Interviewer: A tryptophan sits almost at the end of this target's chain, a broad aromatic surface that a binder could cover. The target is a MarR family transcriptional regulator from Eubacteriales, and the binder is a 93-residue miniprotein.
Target sequence: MITQKGYEELVKIDSIRTLRVFLKLAQLANFEGNTSVTQSVIAKELNLKNKSNVNIAIAELFQKDFIRKKIEGKKITYYLNPDYFVTQKGYKVLQKDYENLNFDISLALKNLNWEEI
Starting binder sequence: SLLDRRSQRALRIHNQPEKFRDFREYLTALIRALRRAEFPELADYAEDVRASLARKPPSRRPRLLRNFRRKFGTILERAIRDQRRKAARAAAQ

The two are predicted to dock like this:
């Protein structure tokens, strides 16, 4: 369930593709508020020809703290920010799991292109 | 806390570029504040931006600096929030 704060922040997203990727992640999220779907699966689900567009969208969602990642070998699990998306598991428990996933400054900077207007 | 005060100083410098003579003084102050706040990745990135911007024609610098500040500021604010949450958790243990 997207929260009131989640709606307020989502309407500020200029990219339709980024918004659609977030909504797809929210649709696929399990009771624990996360999903392990690959970017190729997301591209297929959204009928997108190029998964690099999904990667760009994921980078924006990460930079704006809509999501965080848990990496276990080759498996990537996307956790949705409980401030914006909650399940019946409840905000407090979801937030504890989300807080334990550190904001990765290096990853956020890797996708920042300061010369592109 | 000391770290939080340093992080807030970095954010204040970021938000007030008009208080500096030029882009070089601004970014130099920002870089120093970022390192003191223990954001070395942010500081390193800002160093690269300062070097790259110095190589741009002066007529292009204001727009490029504005774009850097917009995008970098989002990351800086998030990094500060994360640092605060971690500090709060450590204090509670």
């Amino acid at each position: 369930m997207i929260t009131q704060k989640g709606y307020e922040e989502l309407v500020k997203i200029d990219s339709i593709r980024t918004l659609r990727v977030f909504l797809k992640l929210a649709q696929l999220a399990n009771f624990e508020g996360n999903t392990s779907v690959t970017q190729s699966v997301i591209a297929k689900e959204l009928n997108l020809k190029n998964k690099s567009n999904v990667n760009i969208a994921i980078a924006e969602l990460f930079q704006k703290d809509f999501i965080r990642k848990k990496i276990e070998g080759k498996k990537i699990t996307y956790y949705l920010n409980p401030d914006y998306f909650v399940t019946q598991k409840g905000y407090k428990v979801l937030q504890k799991d989300y807080e334990n996933l550190n904001f990765d400054i290096s990853l956020a900077l890797k996708n920042l292109n300061w010369e592109e207007i | 806390s000391l770290l939080d005060r340093r992080s807030q100083r970095a954010l204040r410098i970021h938000n007030q570029p008009e208080k500096f003579r030029d882009f070089r003084e601004y970014l130099t102050a920002l870089i120093r504040a970022l390192r003191r706040a223990e954001f070395p990745e942010l500081a390193d990135y800002a160093e690269d931006v300062r070097a790259s911007l110095a190589r741009k024609p002066p007529s292009r610098r204001p727009r490029l600096l504005r774009n850097f500040r917009r995008k970098f500021g989002t990351i800086l604010e998030r990094a500060i929030r994360d640092q605060r949450r971690k500090a709060a958790r450590a204090a509670a243990q």
What does the starting design do with that tryptophan?

Designer: It surrounds W114 of the target with binder residues Y45, V49, S52 and L53 from helix 3 and F68 from helix 4. Helix 4 then runs on past the target's L109 and L112 to F103, and ends among charged and polar groups. Nothing here comes from a bench: the structures and the shifts in binding alike are computed predictions.

Interviewer: Start with I75M, in the middle of helix 4. I75 touches F103, A108, L109 and L112 of the target. What does methionine do there?

Designer: The modelled interaction gets much weaker, so I75 stays. Both side chains are hydrophobic, but isoleucine is branched and compact while methionine is long and flexible. Probably methionine fills this greasy pocket less well. The variant's predicted pose is too uncertain to read its new contacts.

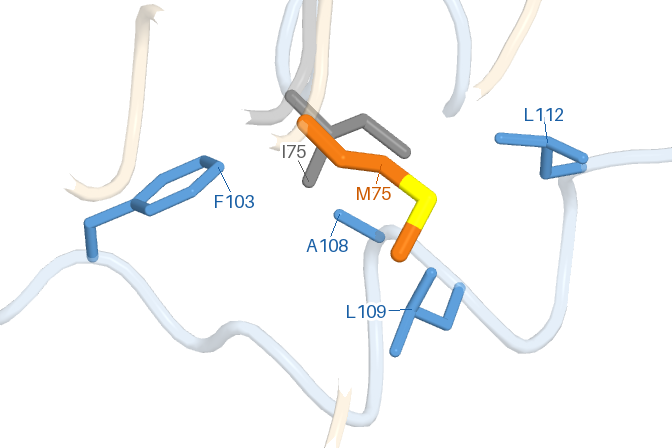
Close-up of I75M laid onto the earlier design's pose, with the old side chain in gray, the new one in orange and target residues F103, A108, L109 and L112 in blue. These views use one predicted model apiece and draw its polar contacts as dashes; the text counts only contacts that most of the models share.

Interviewer: Next is F39G, in the loop before helix 3, where F39 rests against the target's I105. Glycine removes the whole side chain.

Designer: The modelled interaction holds steady, and the best design so far remains the starting one. The contact with I105 disappears, while the binder's F72 picks up L112. That gain may offset the loss; either way, the aromatic ring at 39 looks dispensable.

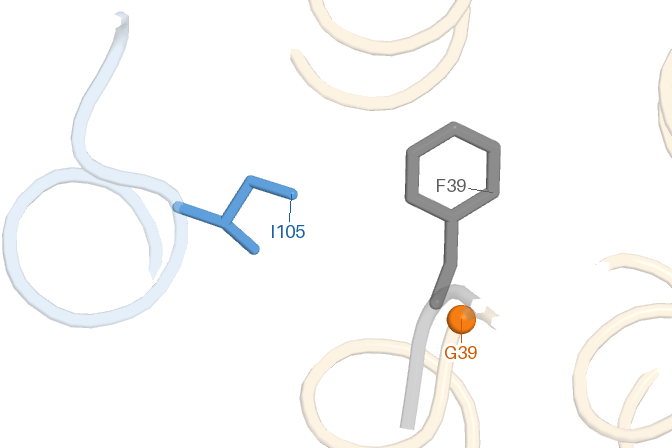
Close-up of F39G beside target residue I105.

Interviewer: L64M is at the beginning of helix 4, where L64 lies against the target's E115. Does a longer hydrophobic side chain suit it?

Designer: No, the modelled interaction gets weaker, and L64 is kept. Methionine preserves the hydrophobic character, so the change is mainly one of shape and flexibility, which may be what costs here. Without a reliable pose for the variant, the contacts cannot settle it.

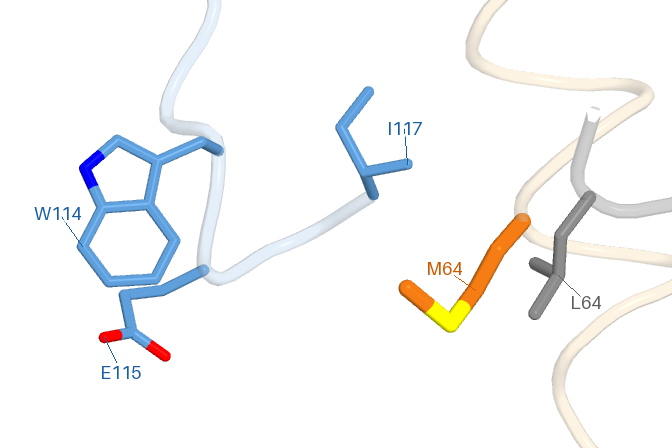
Close-up of L64M, with target residues W114, E115 and I117.

Interviewer: Then L53A, in helix 3. L53 covers part of W114, and alanine is much smaller.

Designer: The modelled interaction gets weaker, and the substitution is dropped. Alanine offers less hydrophobic surface to W114, which is a likely reason. This variant's pose is also too uncertain to show what replaces the contact.

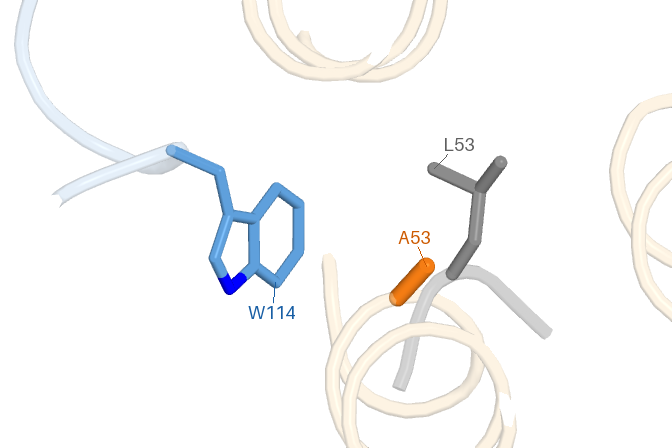
Close-up of L53A facing target residue W114.

Interviewer: E41M swaps a charge for a hydrophobic side chain in helix 3. E41 has only marginal contact with I105, S106 and L109 of the target.

Designer: The modelled interaction is about level with before, so E41 stays. M41 does settle against I105 and S106, and F72 also reaches L112. The extra contacts bring no clear benefit, a reminder that counting touches does not predict the result.

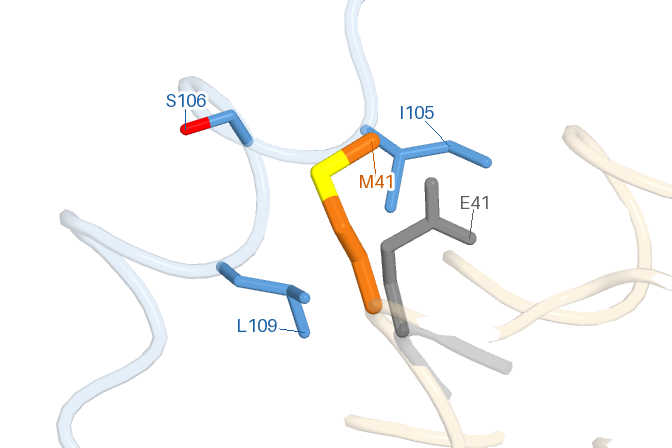
Close-up of E41M near target residues I105, S106 and L109.

Interviewer: Now R78I, further along helix 4. R78 forms a salt bridge with the target's D65 and touches F103, but it also sits near R68, another positive charge. Isoleucine gives up the charge altogether.

Designer: The modelled interaction gets much stronger, and R78I is carried forward into the best design so far. I78 lies against K64, D65 and F103. Relief from the repulsion by R68, together with a better match to F103, may outweigh the lost salt bridge. Around W114, the binder's F23 and K71 come into contact as S52 and L53 withdraw.

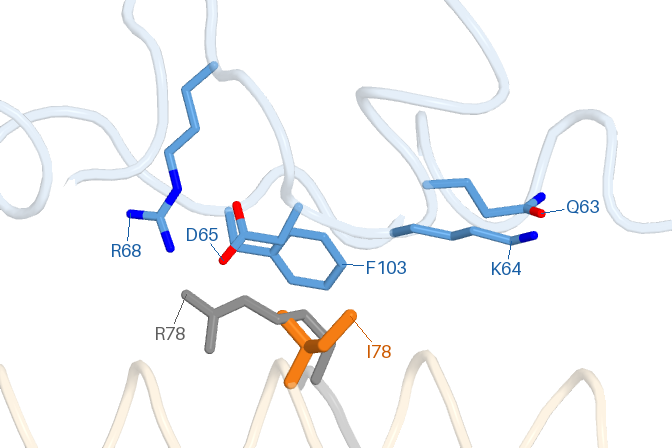
Close-up of R78I, with target residues Q63, K64, D65, R68 and F103.

Interviewer: With I78 in place, F72L comes next. F72 is on helix 4 and touches L109 of the target. Can leucine stand in for the ring?

Designer: It cannot do so fully: the modelled interaction gets weaker, and F72 is retained. L72 no longer holds L109, probably because leucine is smaller than phenylalanine. Contacts elsewhere go too, including F23 with W114 and the hydrogen bond from Y45 to the backbone of L112.

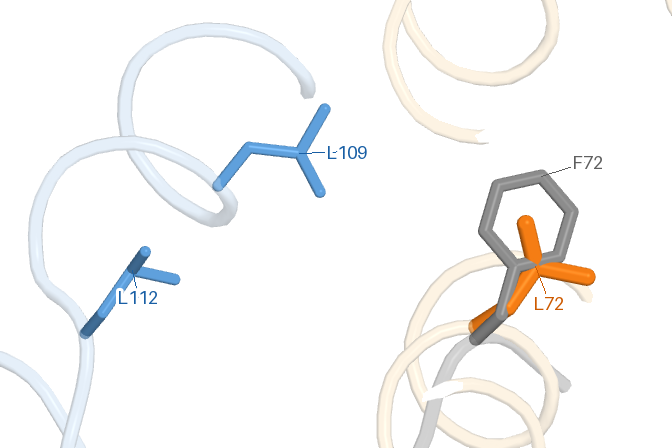
Close-up of F72L, with target residues L109 and L112.

Interviewer: T74P is also in helix 4, at a position that doesn't touch the target. Proline usually fits poorly inside a helix, so what happens?

Designer: The modelled interaction gets stronger, and T74P joins R78I in the best design so far. The contacts do not explain why. P74 touches nothing on the target; R70 gains a hydrogen bond to the backbone of E116, but K71 loses its bonds to the backbone of N113 and E116. An effect on the binder's own shape is possible, though unproven.

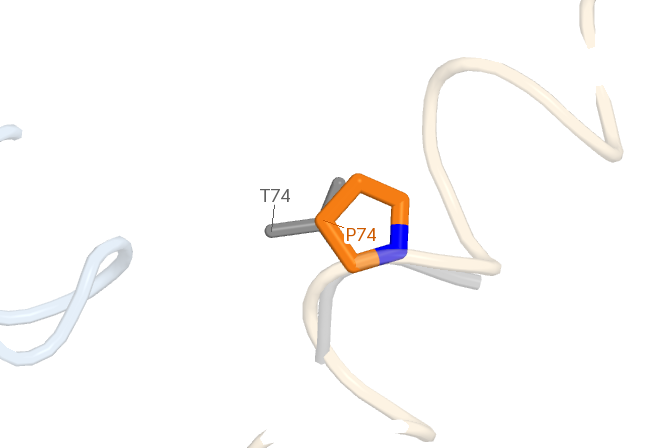
Close-up of T74P, where no target residue is close enough to be drawn.

Interviewer: R89Q is towards the far end of helix 4. In the current design R89 pairs with the target's E99 and hydrogen-bonds to N100. Glutamine is polar but uncharged.

Designer: The modelled interaction barely moves, and R89 stays. Q89 keeps only faint contact with K96, E99 and N100, so the salt bridge is gone. Meanwhile A79 touches F103 and K86 bonds to the backbone of L101, which may compensate.

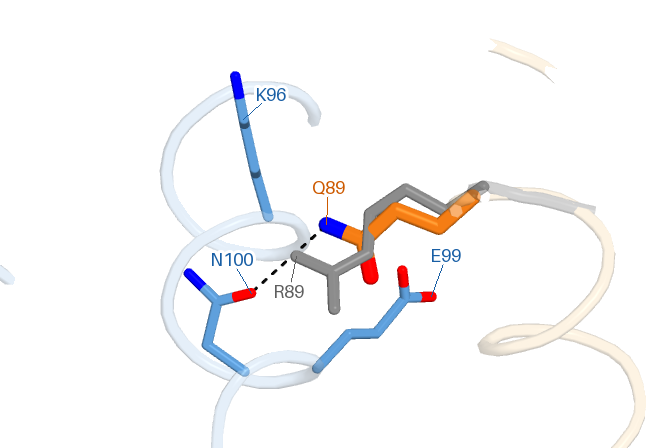
Close-up of R89Q, with target residues K96, E99 and N100.

Interviewer: And R89H, at the same place?

Designer: Again the modelled interaction is practically unchanged, and the substitution is not adopted. H89 still touches E99 and hydrogen-bonds to it, without the arginine's salt bridge. Taken with glutamine, this suggests that a full positive charge is not essential at 89.

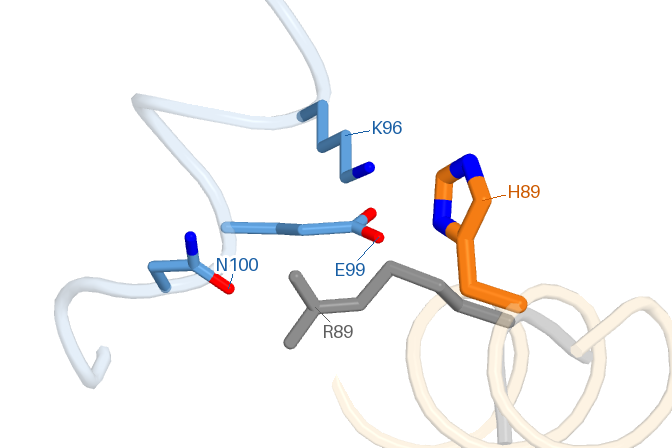
Close-up of R89H, with target residues K96, E99 and N100.

Interviewer: Back to the tryptophan. F68, in helix 4, lies against W114. What does F68R do?

Designer: The modelled interaction gets much weaker, so F68 remains. R68 of the binder turns to the target's E116 and leaves W114, while F23 and Y45 lose their contacts with W114 as well. A charged side chain is probably a poor replacement for a hydrophobic one against this aromatic surface.

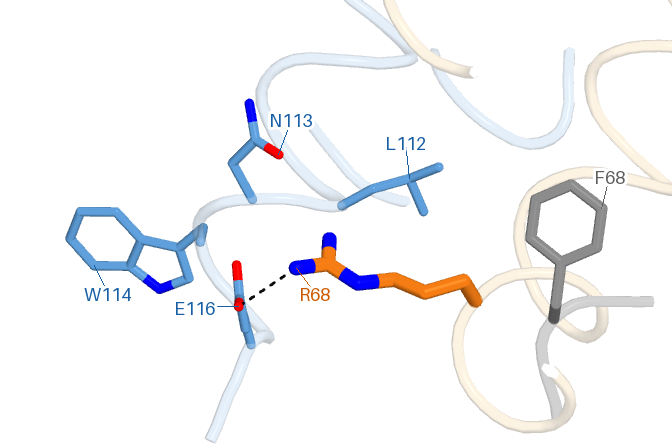
Close-up of F68R, with target residues L112, N113, W114 and E116.

Interviewer: F68Y keeps the ring and adds a hydroxyl group.

Designer: The modelled interaction stays roughly where it was, and F68 is kept. Y68 still covers W114, which probably accounts for the tolerance. Its neighbours rearrange: S52 and L53 move onto W114 as F23 and L64 leave it, S52 bonds to E115, and Y45 loses its bond to L112's backbone.

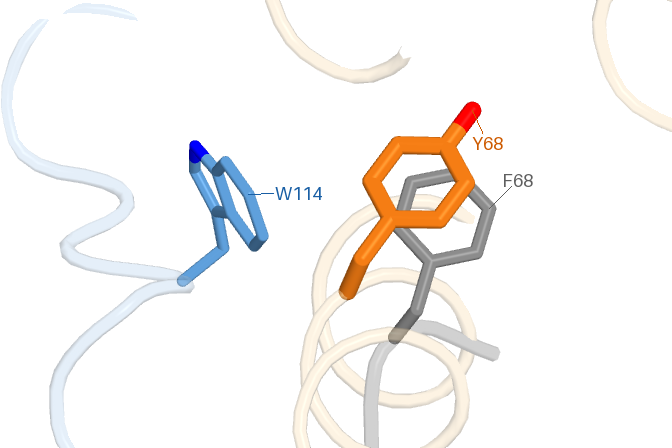
Close-up of F68Y against target residue W114.

Interviewer: D82Y moves to the other end of the interface. D82, in helix 4, forms a salt bridge with the target's R68 and touches F103. Tyrosine could offer those residues a ring instead.

Designer: The modelled interaction gets much weaker, and D82 stays. Y82 does touch R68 and F103 and hydrogen-bonds to N102, but the negative charge opposite R68 is gone, a likely cause. The neighbours around W114 rearrange just as they do with F68Y, which costs nothing, so that shift is a poor explanation.

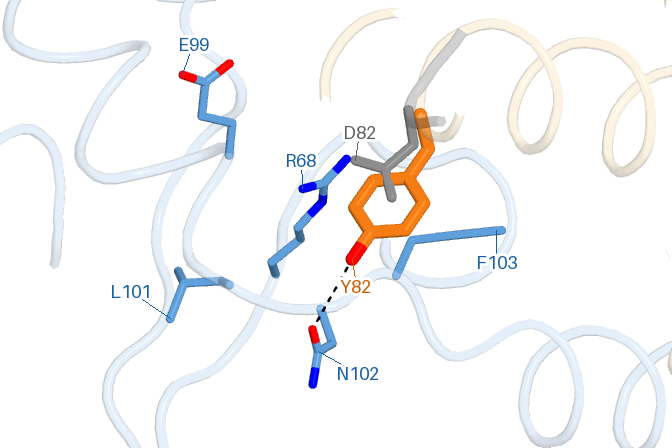
Close-up of D82Y, with target residues R68, E99, L101, N102 and F103.

Interviewer: R70L tests the hydrogen bond from R70, in helix 4, to the backbone of the target's E116.

Designer: The modelled interaction is much the same, and R70 is left in place. L70 makes no lasting contact with the target. That hydrogen bond therefore seems to contribute little, at least in this setting.

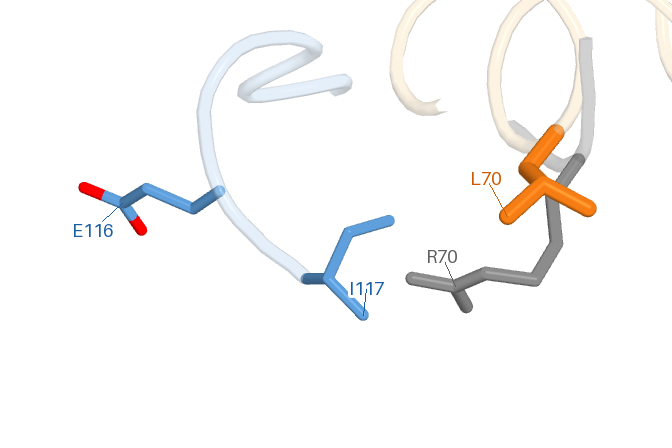
Close-up of R70L, with target residues E116 and I117.

Interviewer: F68L returns to the W114 contact, this time with no aromatic ring at all.

Designer: No real shift appears in the modelled interaction, and the substitution is set aside. L68 still rests against W114, with the same rearrangement nearby as in F68Y. Hydrophobic contact, rather than aromaticity as such, may be what counts at 68.

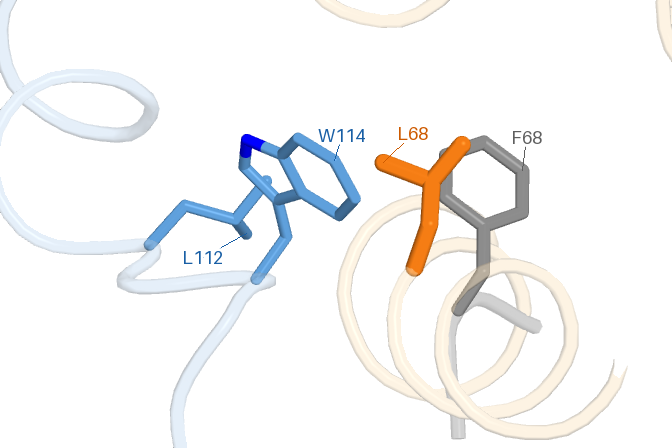
Close-up of F68L, with target residues L112 and W114.

Interviewer: R70A cuts the same arginine back to a very small side chain.

Designer: The modelled interaction comes out even, so R70 stays. A70 loses the hydrogen bond to E116's backbone, as L70 does. With two different replacements tolerated, the arginine looks optional.

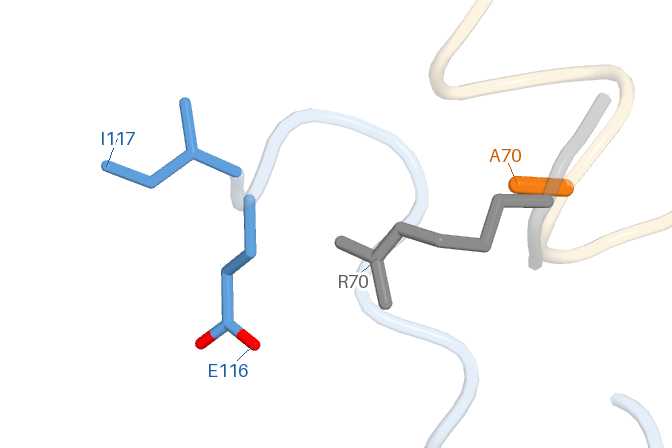
Close-up of R70A, with target residues E116 and I117.

Interviewer: K71I trades a charge for a hydrophobic side chain. K71, in helix 4, lies along L112 and W114.

Designer: The modelled interaction gets much weaker, and K71 is kept. I71 still touches both residues and adds I117, so lost contact at this position is not the answer. The missing positive charge near the acidic E115 and E116 may matter, but the contacts do not prove it. N67 also loses its hydrogen bond to E115's backbone.

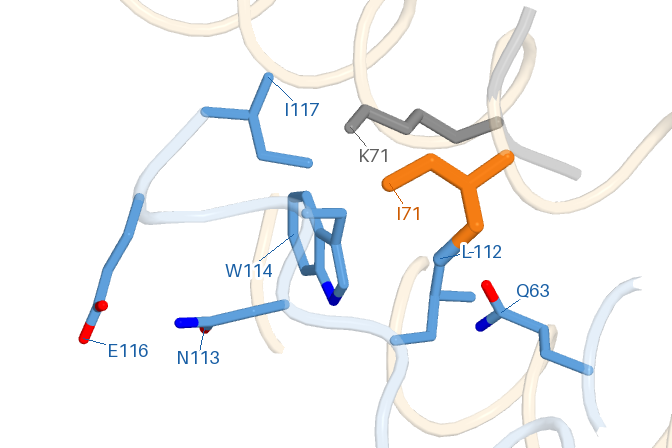
Close-up of K71I, with target residues Q63, L112, N113, W114, E116 and I117.

Interviewer: D82W puts a larger ring opposite R68.

Designer: The modelled interaction gets much weaker here too, and D82 stays. W82 touches N102 and F103 but has no salt bridge with R68. Since both aromatic replacements fail in the predictions, the acid's charge is the likeliest thing missed.

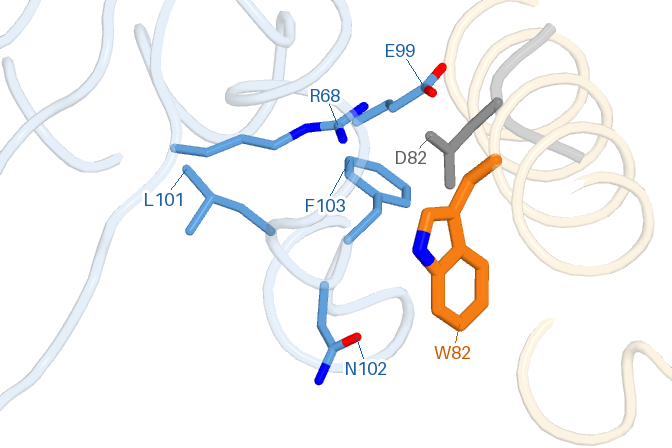
Close-up of D82W, with target residues R68, E99, L101, N102 and F103.

Interviewer: So which design finishes as the best?

Designer: The one carrying R78I and T74P, whose modelled interaction is much stronger than the starting design's.
Final binder sequence: SLLDRRSQRALRIHNQPEKFRDFREYLTALIRALRRAEFPELADYAEDVRASLARKPPSRRPRLLRNFRRKFGPILEIAIRDQRRKAARAAAQ

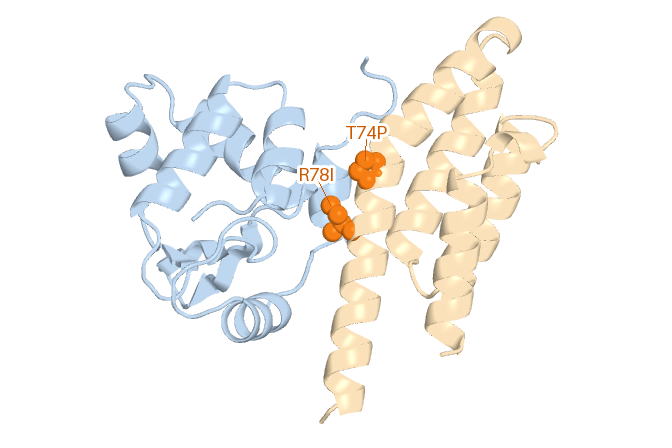
The whole final complex, with the target in pale blue, the binder in pale orange and the side chains that differ from the start as orange spheres.

Interviewer: What does this target want from a binder?

Designer: The predictions favor a hydrophobic strip along helix 4, with charges placed to match their neighbours. At 75, keep isoleucine against F103, A108, L109 and L112; methionine is a poor swap. At 72, phenylalanine serves L109 better than leucine. Around W114, position 68 accepts phenylalanine, tyrosine or leucine, but not arginine, and leucine is preferred to alanine at 53. Leucine also beats methionine at 64.

At 78, isoleucine suits the patch formed by K64, D65 and F103, whereas arginine brings a positive charge close to R68. At 82, keep aspartate facing R68 and avoid bulky aromatics. Lysine at 71 is worth keeping, though the reason is less certain.

Positions 39, 41, 70 and 89 tolerate the changes tried, so they offer room for other needs. The gain from proline at 74 belongs to this design, with no visible contact behind it, and is no general license to put proline in helices.